# A nanobody against a Marinomonas putative quinol monooxygenase

A phenylalanine projects from a helix of the target, a putative quinol monooxygenase from Marinomonas, and meets both CDR1 and CDR2 of the starting nanobody.

Target sequence: MFAAKEVFKERDIEIGSGSDGTASAGLPSQFDKGYFITAELRITDPNRVEETKARFKELCAITREEAGCTLFELHEFEEEPTKLMLWERFDSEEAFHFHHNAPYTIALKDKGLTEIVSIHQSDMV

Starting nanobody: DVQLVESGGGLVQAGGSLRLSCAASGFTFSKYQMYWGRQAPGKGREWVSGINPSGSLTAYASSVKGRFTISRDNAKNTLYLQMNNLKPEDTALYYCVKFEYDNSDDLYFSSGTQYWGQGTQVTVSS

Predicted starting complex, target first:
Amino acid sequence: MFAAKEVFKERDIEIGSGSDGTASAGLPSQFDKGYFITAELRITDPNRVEETKARFKELCAITREEAGCTLFELHEFEEEPTKLMLWERFDSEEAFHFHHNAPYTIALKDKGLTEIVSIHQSDMV
Amino acid sequence: DVQLVESGGGLVQAGGSLRLSCAASGFTFSKYQMYWGRQAPGKGREWVSGINPSGSLTAYASSVKGRFTISRDNAKNTLYLQMNNLKPEDTALYYCVKFEYDNSDDLYFSSGTQYWGQGTQVTVSS
């Protein structure tokens, strides 16, 4: 378990998004800086693995519809049935906070179905 | 005291439109993430749409995406929901919701307090 501090690195809001413009076909941004989060979760009750996955799958579906979310995927591990990995990318720190302050996100956290093993914020090179 | 007063509900035929408003007072409206929720007859409450403090980020339940548009006017302390192409399953009591999370924990363990208005009734006839 990490010490509870600095789950997230402080970072300025990115400016210069391609709003309203077509996505540049085949042209990755030179500064593809998103607010990228990788979270390892442990399902707290082995008897609730399938319920837990189903509820997080619903969260993923809702979250992908948020305007600032570009990746939100839940991955499982065949040999570790209580281990989950959540892959998240938001366009900005503001978009990350929008998601994590949402009532559907907090309601799921309040159920206590998982605990956080590790969380990392990273930048794309 | 937080006050949220919804208006703009009514009876409308399927395919019609309504615009809901929520007059907010008792807090600094522009600092808070706001939501619309609803409760259909005999069912539990469900979220409908949310918007961040500046209005630049929005989210919608899949059942309303593309038909409903959330917006806010921070100068008037007012939250809006434009509802187009209404369907009978949209019939519900619609609530303005202020959500305030408790920063005492890590962000992933946060909990929140919800403030709900009294609601405005939307009835969609087939």

Every structure and outcome here is a computed prediction, plausible but untested by experiment. Numbering is sequential along each chain and follows no antibody scheme. Mutations are always in the binder, and each step is compared with the baseline, the best design so far.

## CDR3 and the neighbouring loops

Problem: Explain whether Y101I gains or loses predicted affinity relative to the starting design.

Solution: It gains predicted affinity and becomes the baseline. In CDR3, tyrosine rests against target N101, while the branched isoleucine also reaches target I106, a plausible hydrophobic match. The binder shifts, and its S54 and S56 gain hydrogen bonds to target E94.

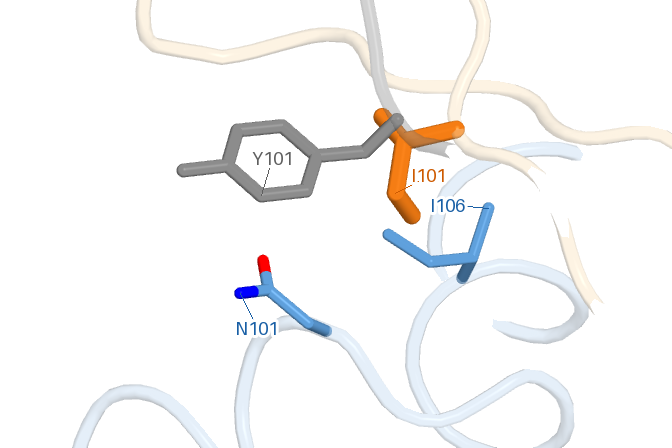
Y101I beside target N101 and I106, with the old side chain gray, the new one orange and target residues blue. Dashes in these pictures mark polar contacts in a single prediction; the text follows the consensus of the predictions, so the two can differ.

Problem: Should L107G/F109W be considered an upgrade or a downgrade?

Solution: A predicted downgrade, so the baseline stays. Neither CDR3 position holds a steady contact beforehand. Glycine adds none, while tryptophan meets target L41, K109 and I116. Binder F99 loses target A102 and binder I101 loses target I106, but the contacts do not clearly explain the decline.

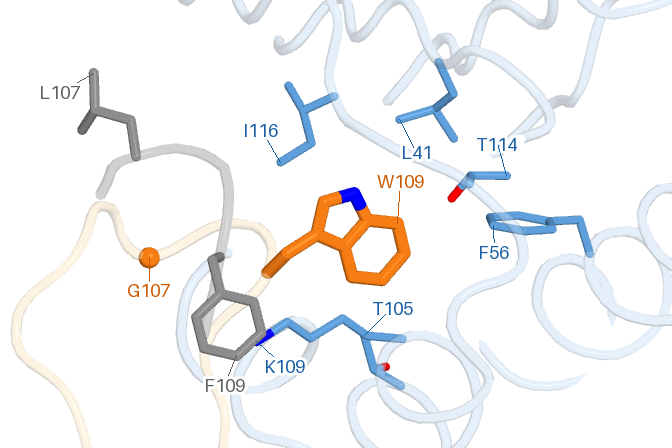
L107G/F109W near target L41, K109 and I116, with the old binder laid onto the new pose.

Problem: Gain, loss or no change from Y35N?

Solution: A predicted loss, so tyrosine stays. This CDR1 ring covers target A102 and P103, whereas asparagine keeps only P103 and the pose moves. A small polar amide probably covers this nonpolar patch less well.

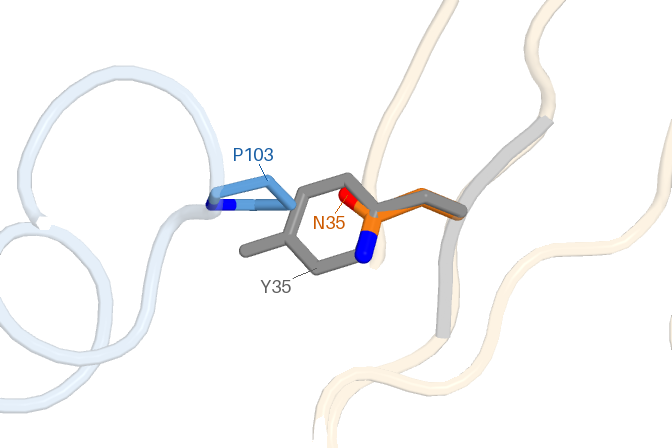
Y35N beside target P103, with the old binder laid onto the new pose.

Problem: My colleague expects S54N/T58K/Y108L to bind more poorly than the baseline. What is your opinion?

Solution: Predicted binding is far poorer, and the mutations are dropped. In the baseline, CDR2's S54 hydrogen-bonds to target E94, binder T58 pairs backbones with target A67, and CDR3's Y108 touches target I116. The variant cannot be placed reliably, and no single mutation can be blamed.

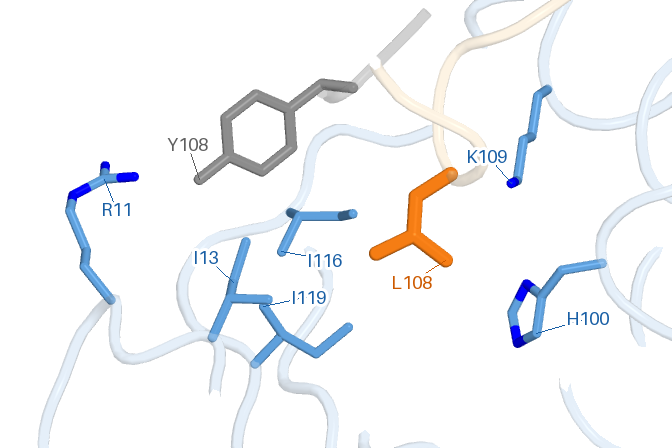
Y108L laid onto the earlier pose, near target H100, K109, I116 and I119.

Problem: Would F99M/L107G make the binder better?

Solution: Probably, yes, and both CDR3 mutations are carried forward. Methionine keeps phenylalanine's contacts with target P103 and I106 but gives up N101 and A102. Glycine grazes target F96, H100 and K109, where leucine has no lasting contact. Binder Y108 gains target I37 and F96, and binder S110 hydrogen-bonds to target N101. Added flexibility may help the loop settle.

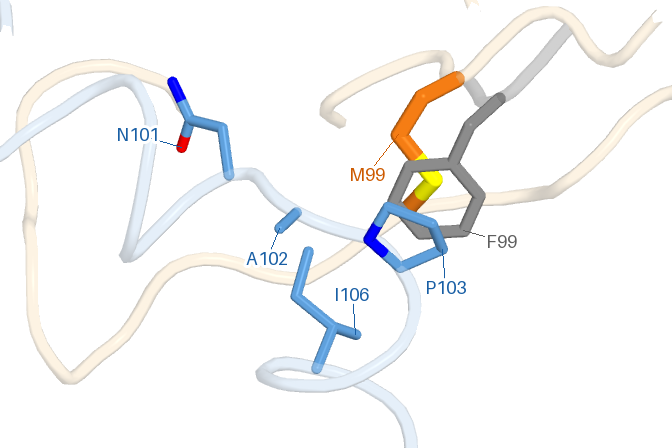
F99M among target N101, A102, P103 and I106.

Problem: Is Y35H/Y108W worth synthesizing if my goal is tighter predicted binding?

Solution: No, it is expected to bind worse, so both tyrosines stay. Histidine preserves the CDR1 contacts with target A102 and P103. In CDR3, tryptophan keeps target H100, I116 and I119 and adds L86, but loses I37, A39, F96 and the hydrogen bonds to E88 and K109. This pocket may prefer tyrosine's size and hydroxyl.

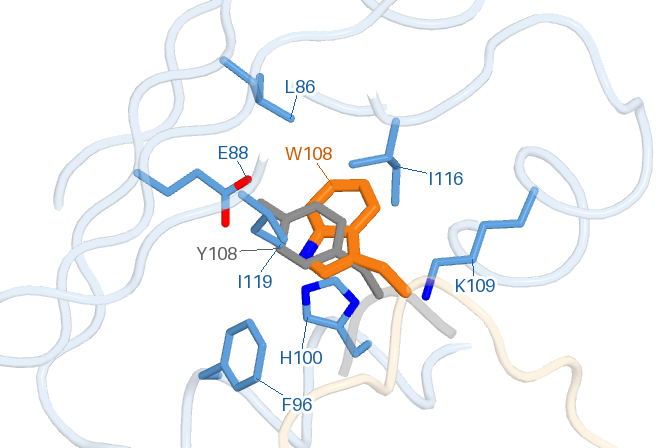
Y108W among target L86, E88, H100, I116 and I119.

## CDR2 at the helix, CDR3 at the strands

Problem: Explain whether S56R/F109Y raises or lowers predicted affinity.

Solution: Neither; predicted affinity is about the same, and the baseline stands. In CDR2, arginine replaces serine's hydrogen bond to target E94 with a salt bridge. In CDR3, tyrosine retains target I116 and adds A4. The cost of stripping water from these polar groups may offset their contacts.

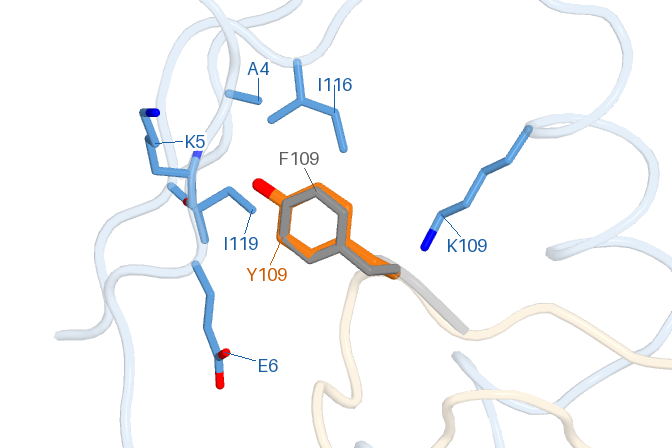
F109Y near target A4, K109 and I116.

Problem: We would like to know whether G50Y/L57T counts as a downgrade.

Solution: Yes, a large predicted downgrade, and it is discarded. In the baseline's CDR2, G50 just brushes target F98, while binder L57 lies against target A67, E94, A95 and F98. No dependable pose emerges for the variant. Tyrosine could crowd the helix, or threonine could supply too little nonpolar surface.

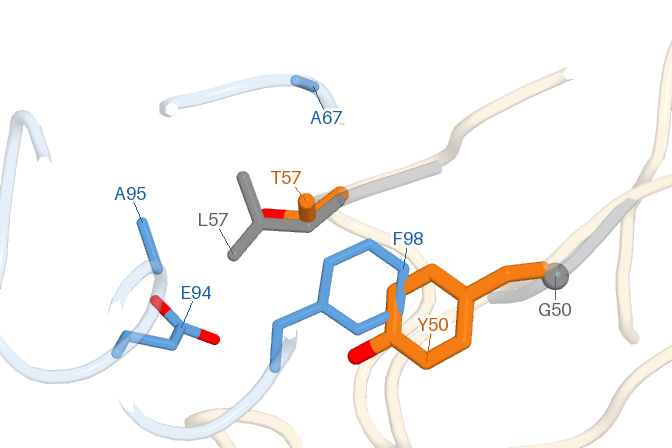
G50Y/L57T laid onto the earlier pose, near target A67, E94, A95 and F98.

Problem: Gain, loss or no change from G50A/I51L/G112A?

Solution: A large predicted loss, so none is kept. In CDR2, alanine meets target P103 where glycine skims F98, and position 51 still only grazes target F98. CDR3 position 112 loses its faint contact with target I106. The binder shifts and loses its backbone hydrogen bond to target A67, perhaps because even a methyl group crowds position 50.

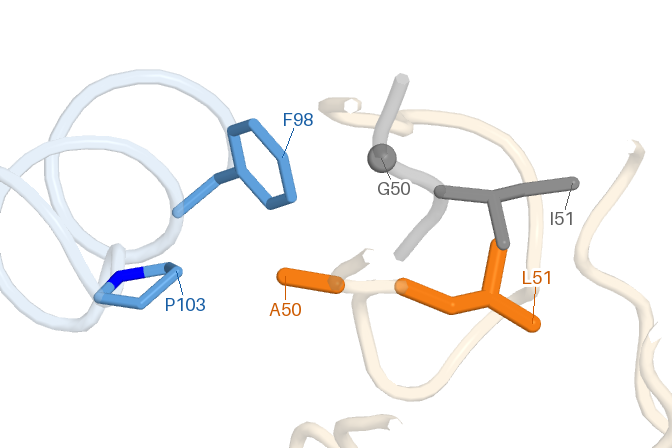
G50A/I51L beside target F98 and P103.

Problem: Is D105N/Y108L predicted to bind more poorly, as my colleague thinks?

Solution: Yes, predicted binding is much weaker, and the baseline holds. CDR3 position 105 has no stable contact either way. Y108 lies among target I37, A39, F96, H100, I116 and I119 and hydrogen-bonds to E88 and K109. Leucine retains only target F96 and I119, so it probably underfills the pocket.

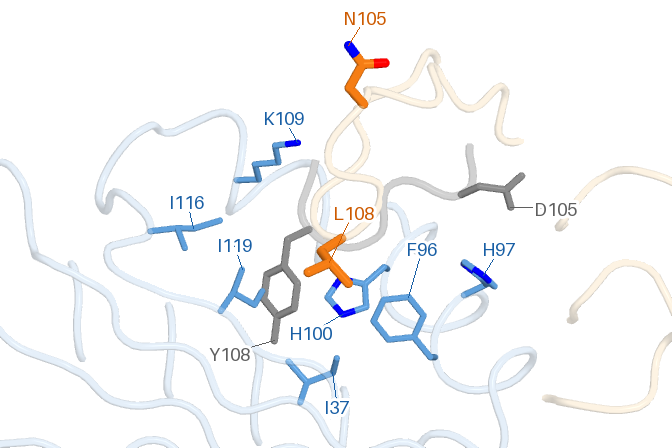
D105N/Y108L with target I37, F96, H100, I116 and I119.

Problem: Would S56R/Y108D improve the binder?

Solution: Probably not; it looks far worse and is set aside. Arginine again forms a salt bridge with target E94, but aspartate holds none of tyrosine's contacts, and the pose changes. Since S56R is tolerated alongside F109Y, the likelier cause is a short, charged side chain facing a largely nonpolar pocket and acidic target E88.

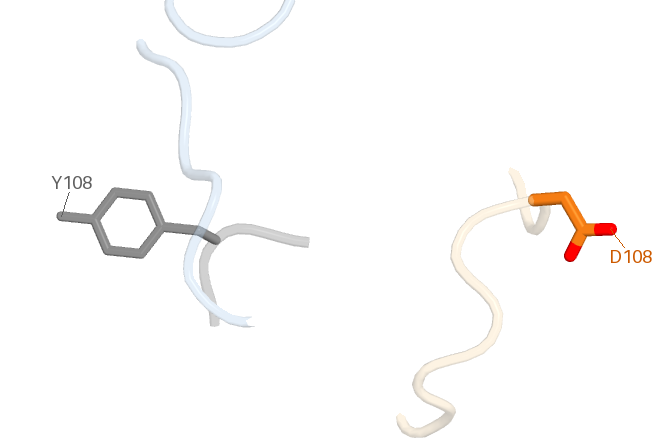
Y108D, with the old binder laid onto the new pose.

Problem: For tighter predicted binding, is I51S/A59R/F109W worth making?

Solution: Yes, it is predicted to bind more tightly and becomes the baseline. In CDR2, position 51 still only brushes target F98. Arginine keeps alanine's contacts with target E66 and F98 and takes over the salt bridge to target E65 from binder K65. In CDR3, tryptophan extends from target I116 to F56, T105 and K109. Charge pairing and broader packing may both help. F109W also belongs to an earlier losing pair, so its value may depend on context.

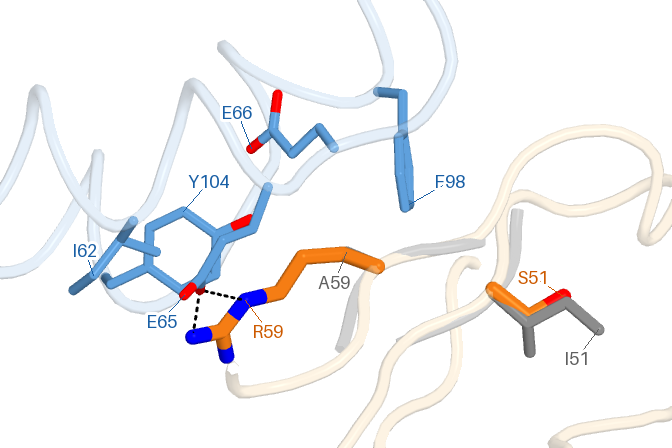
I51S/A59R near target E65, E66 and F98.

Problem: Explain whether G50R/L57T/D106G gains or loses predicted affinity.

Solution: It loses a great deal of predicted affinity and is dropped. Beforehand, binder G50 and CDR3's D106 lightly touch target F98 and I116, respectively, and binder L57 nestles against the helix. The variant's placement is uncertain. Crowding at position 50 or lost leucine packing would fit the earlier steps.

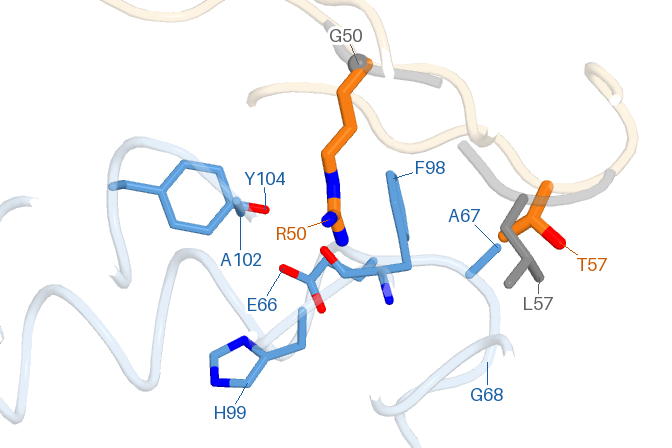
G50R/L57T laid onto the earlier pose, near target E66, A67, F98 and Y104.

## Side chains facing the helical surface and the pocket

Problem: Should L57F be considered a downgrade from the baseline?

Solution: Yes, a severe one in the prediction, so leucine stays. Phenylalanine keeps the CDR2 contacts with target A67, E94, A95 and F98 and adds G68. These contacts do not explain the loss, though a rigid ring may fit less comfortably.

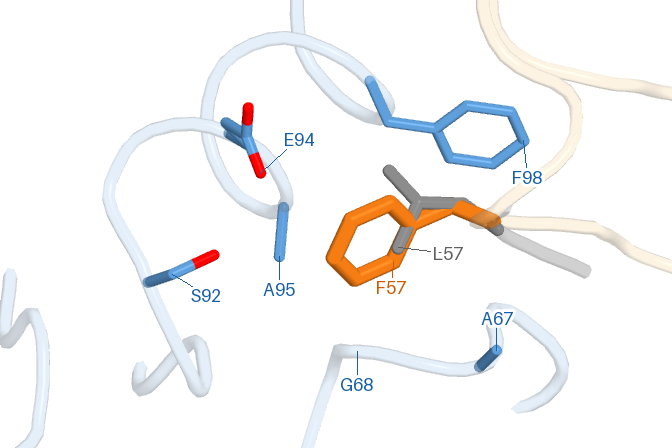
L57F among target A67, G68, E94, A95 and F98.

Problem: Gain, loss or no change from S54G/D106N/Y108M?

Solution: A large predicted loss, leaving the baseline unchanged. Glycine gives up the CDR2 hydrogen bond to target E94, and asparagine loses a marginal contact with target I116. Methionine holds only target H100, without tyrosine's reach to the strands or its bond to target E88. Both loops probably lose support.

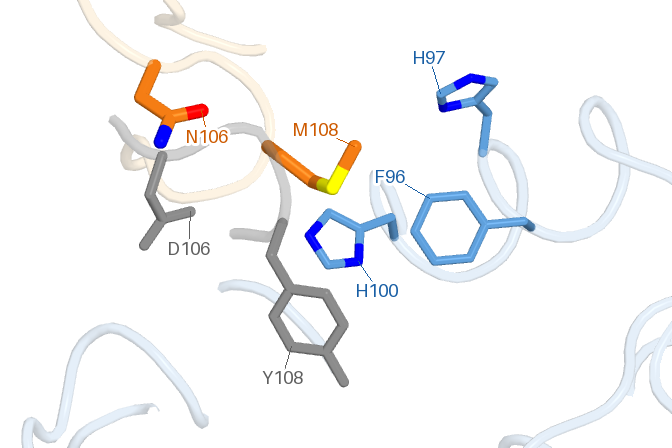
D106N/Y108M near target F96, H97 and H100, with the old binder laid onto the new pose.

Problem: My colleague expects Y35Q to bind more poorly. Do you agree?

Solution: Yes, predicted binding is far weaker, and tyrosine is retained. The CDR1 ring lies over target A102 and P103, while the glutamine variant has no trustworthy pose. As with asparagine, an amide seems a poor substitute for an aromatic face.

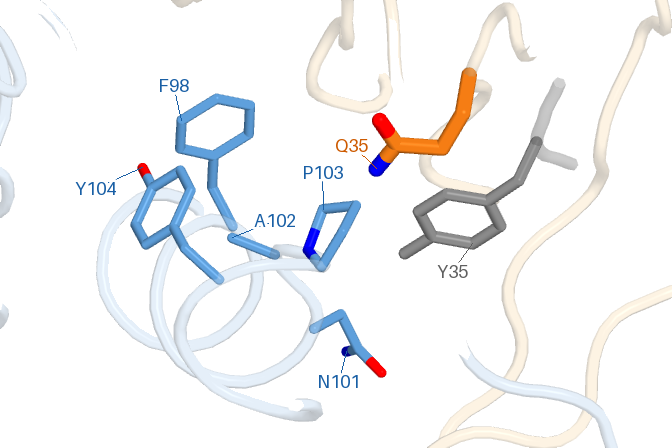
Y35Q near target F98, A102, P103 and Y104.

## The whole interface

The best design carries I51S/A59R/F99M/Y101I/L107G/F109W. It is predicted to be far better than the start, and its interface is modelled with confidence.

Final nanobody: DVQLVESGGGLVQAGGSLRLSCAASGFTFSKYQMYWGRQAPGKGREWVSGSNPSGSLTRYASSVKGRFTISRDNAKNTLYLQMNNLKPEDTALYYCVKMEIDNSDDGYWSSGTQYWGQGTQVTVSS

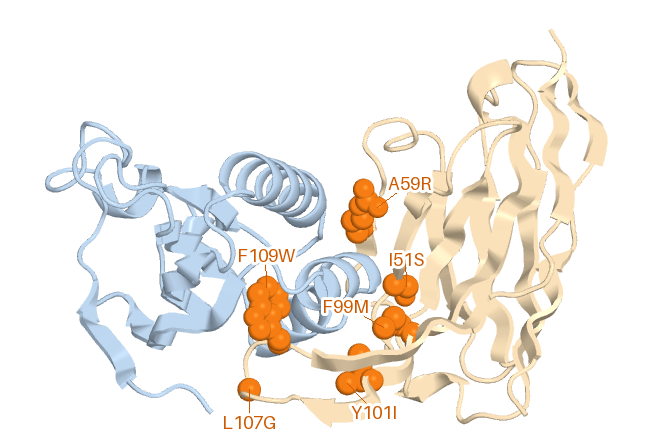
The final complex, with the target pale blue, the binder pale orange and side chains that differ from the start as orange spheres.

In CDR3, the predictions favor Y108, whose ring fills a mostly nonpolar pocket and whose hydroxyl can bond to target E88. Every variant replacing it fares worse, although each carries other mutations too. Hydrophobic M99 and I101 suit the helical surface from target N101 to I106, and binder W109 reaches target F56 and I116. Of the retained mutations, only Y101I is tested alone.

In CDR1, they favor aromatic Y35 over target A102 and P103. In CDR2, they favor L57 against target F98, hydrogen-bond donors at binder positions 52, 54 and 56 around target E94, and positive R59 beside target E65, with the backbone bond from binder T58 to target A67 intact.

The predictions argue against amides at binder position 35 and phenylalanine at 57. On the less direct evidence of combined mutations, they also discourage threonine at 57, anything larger than glycine at 50, and any of the tested replacements for Y108.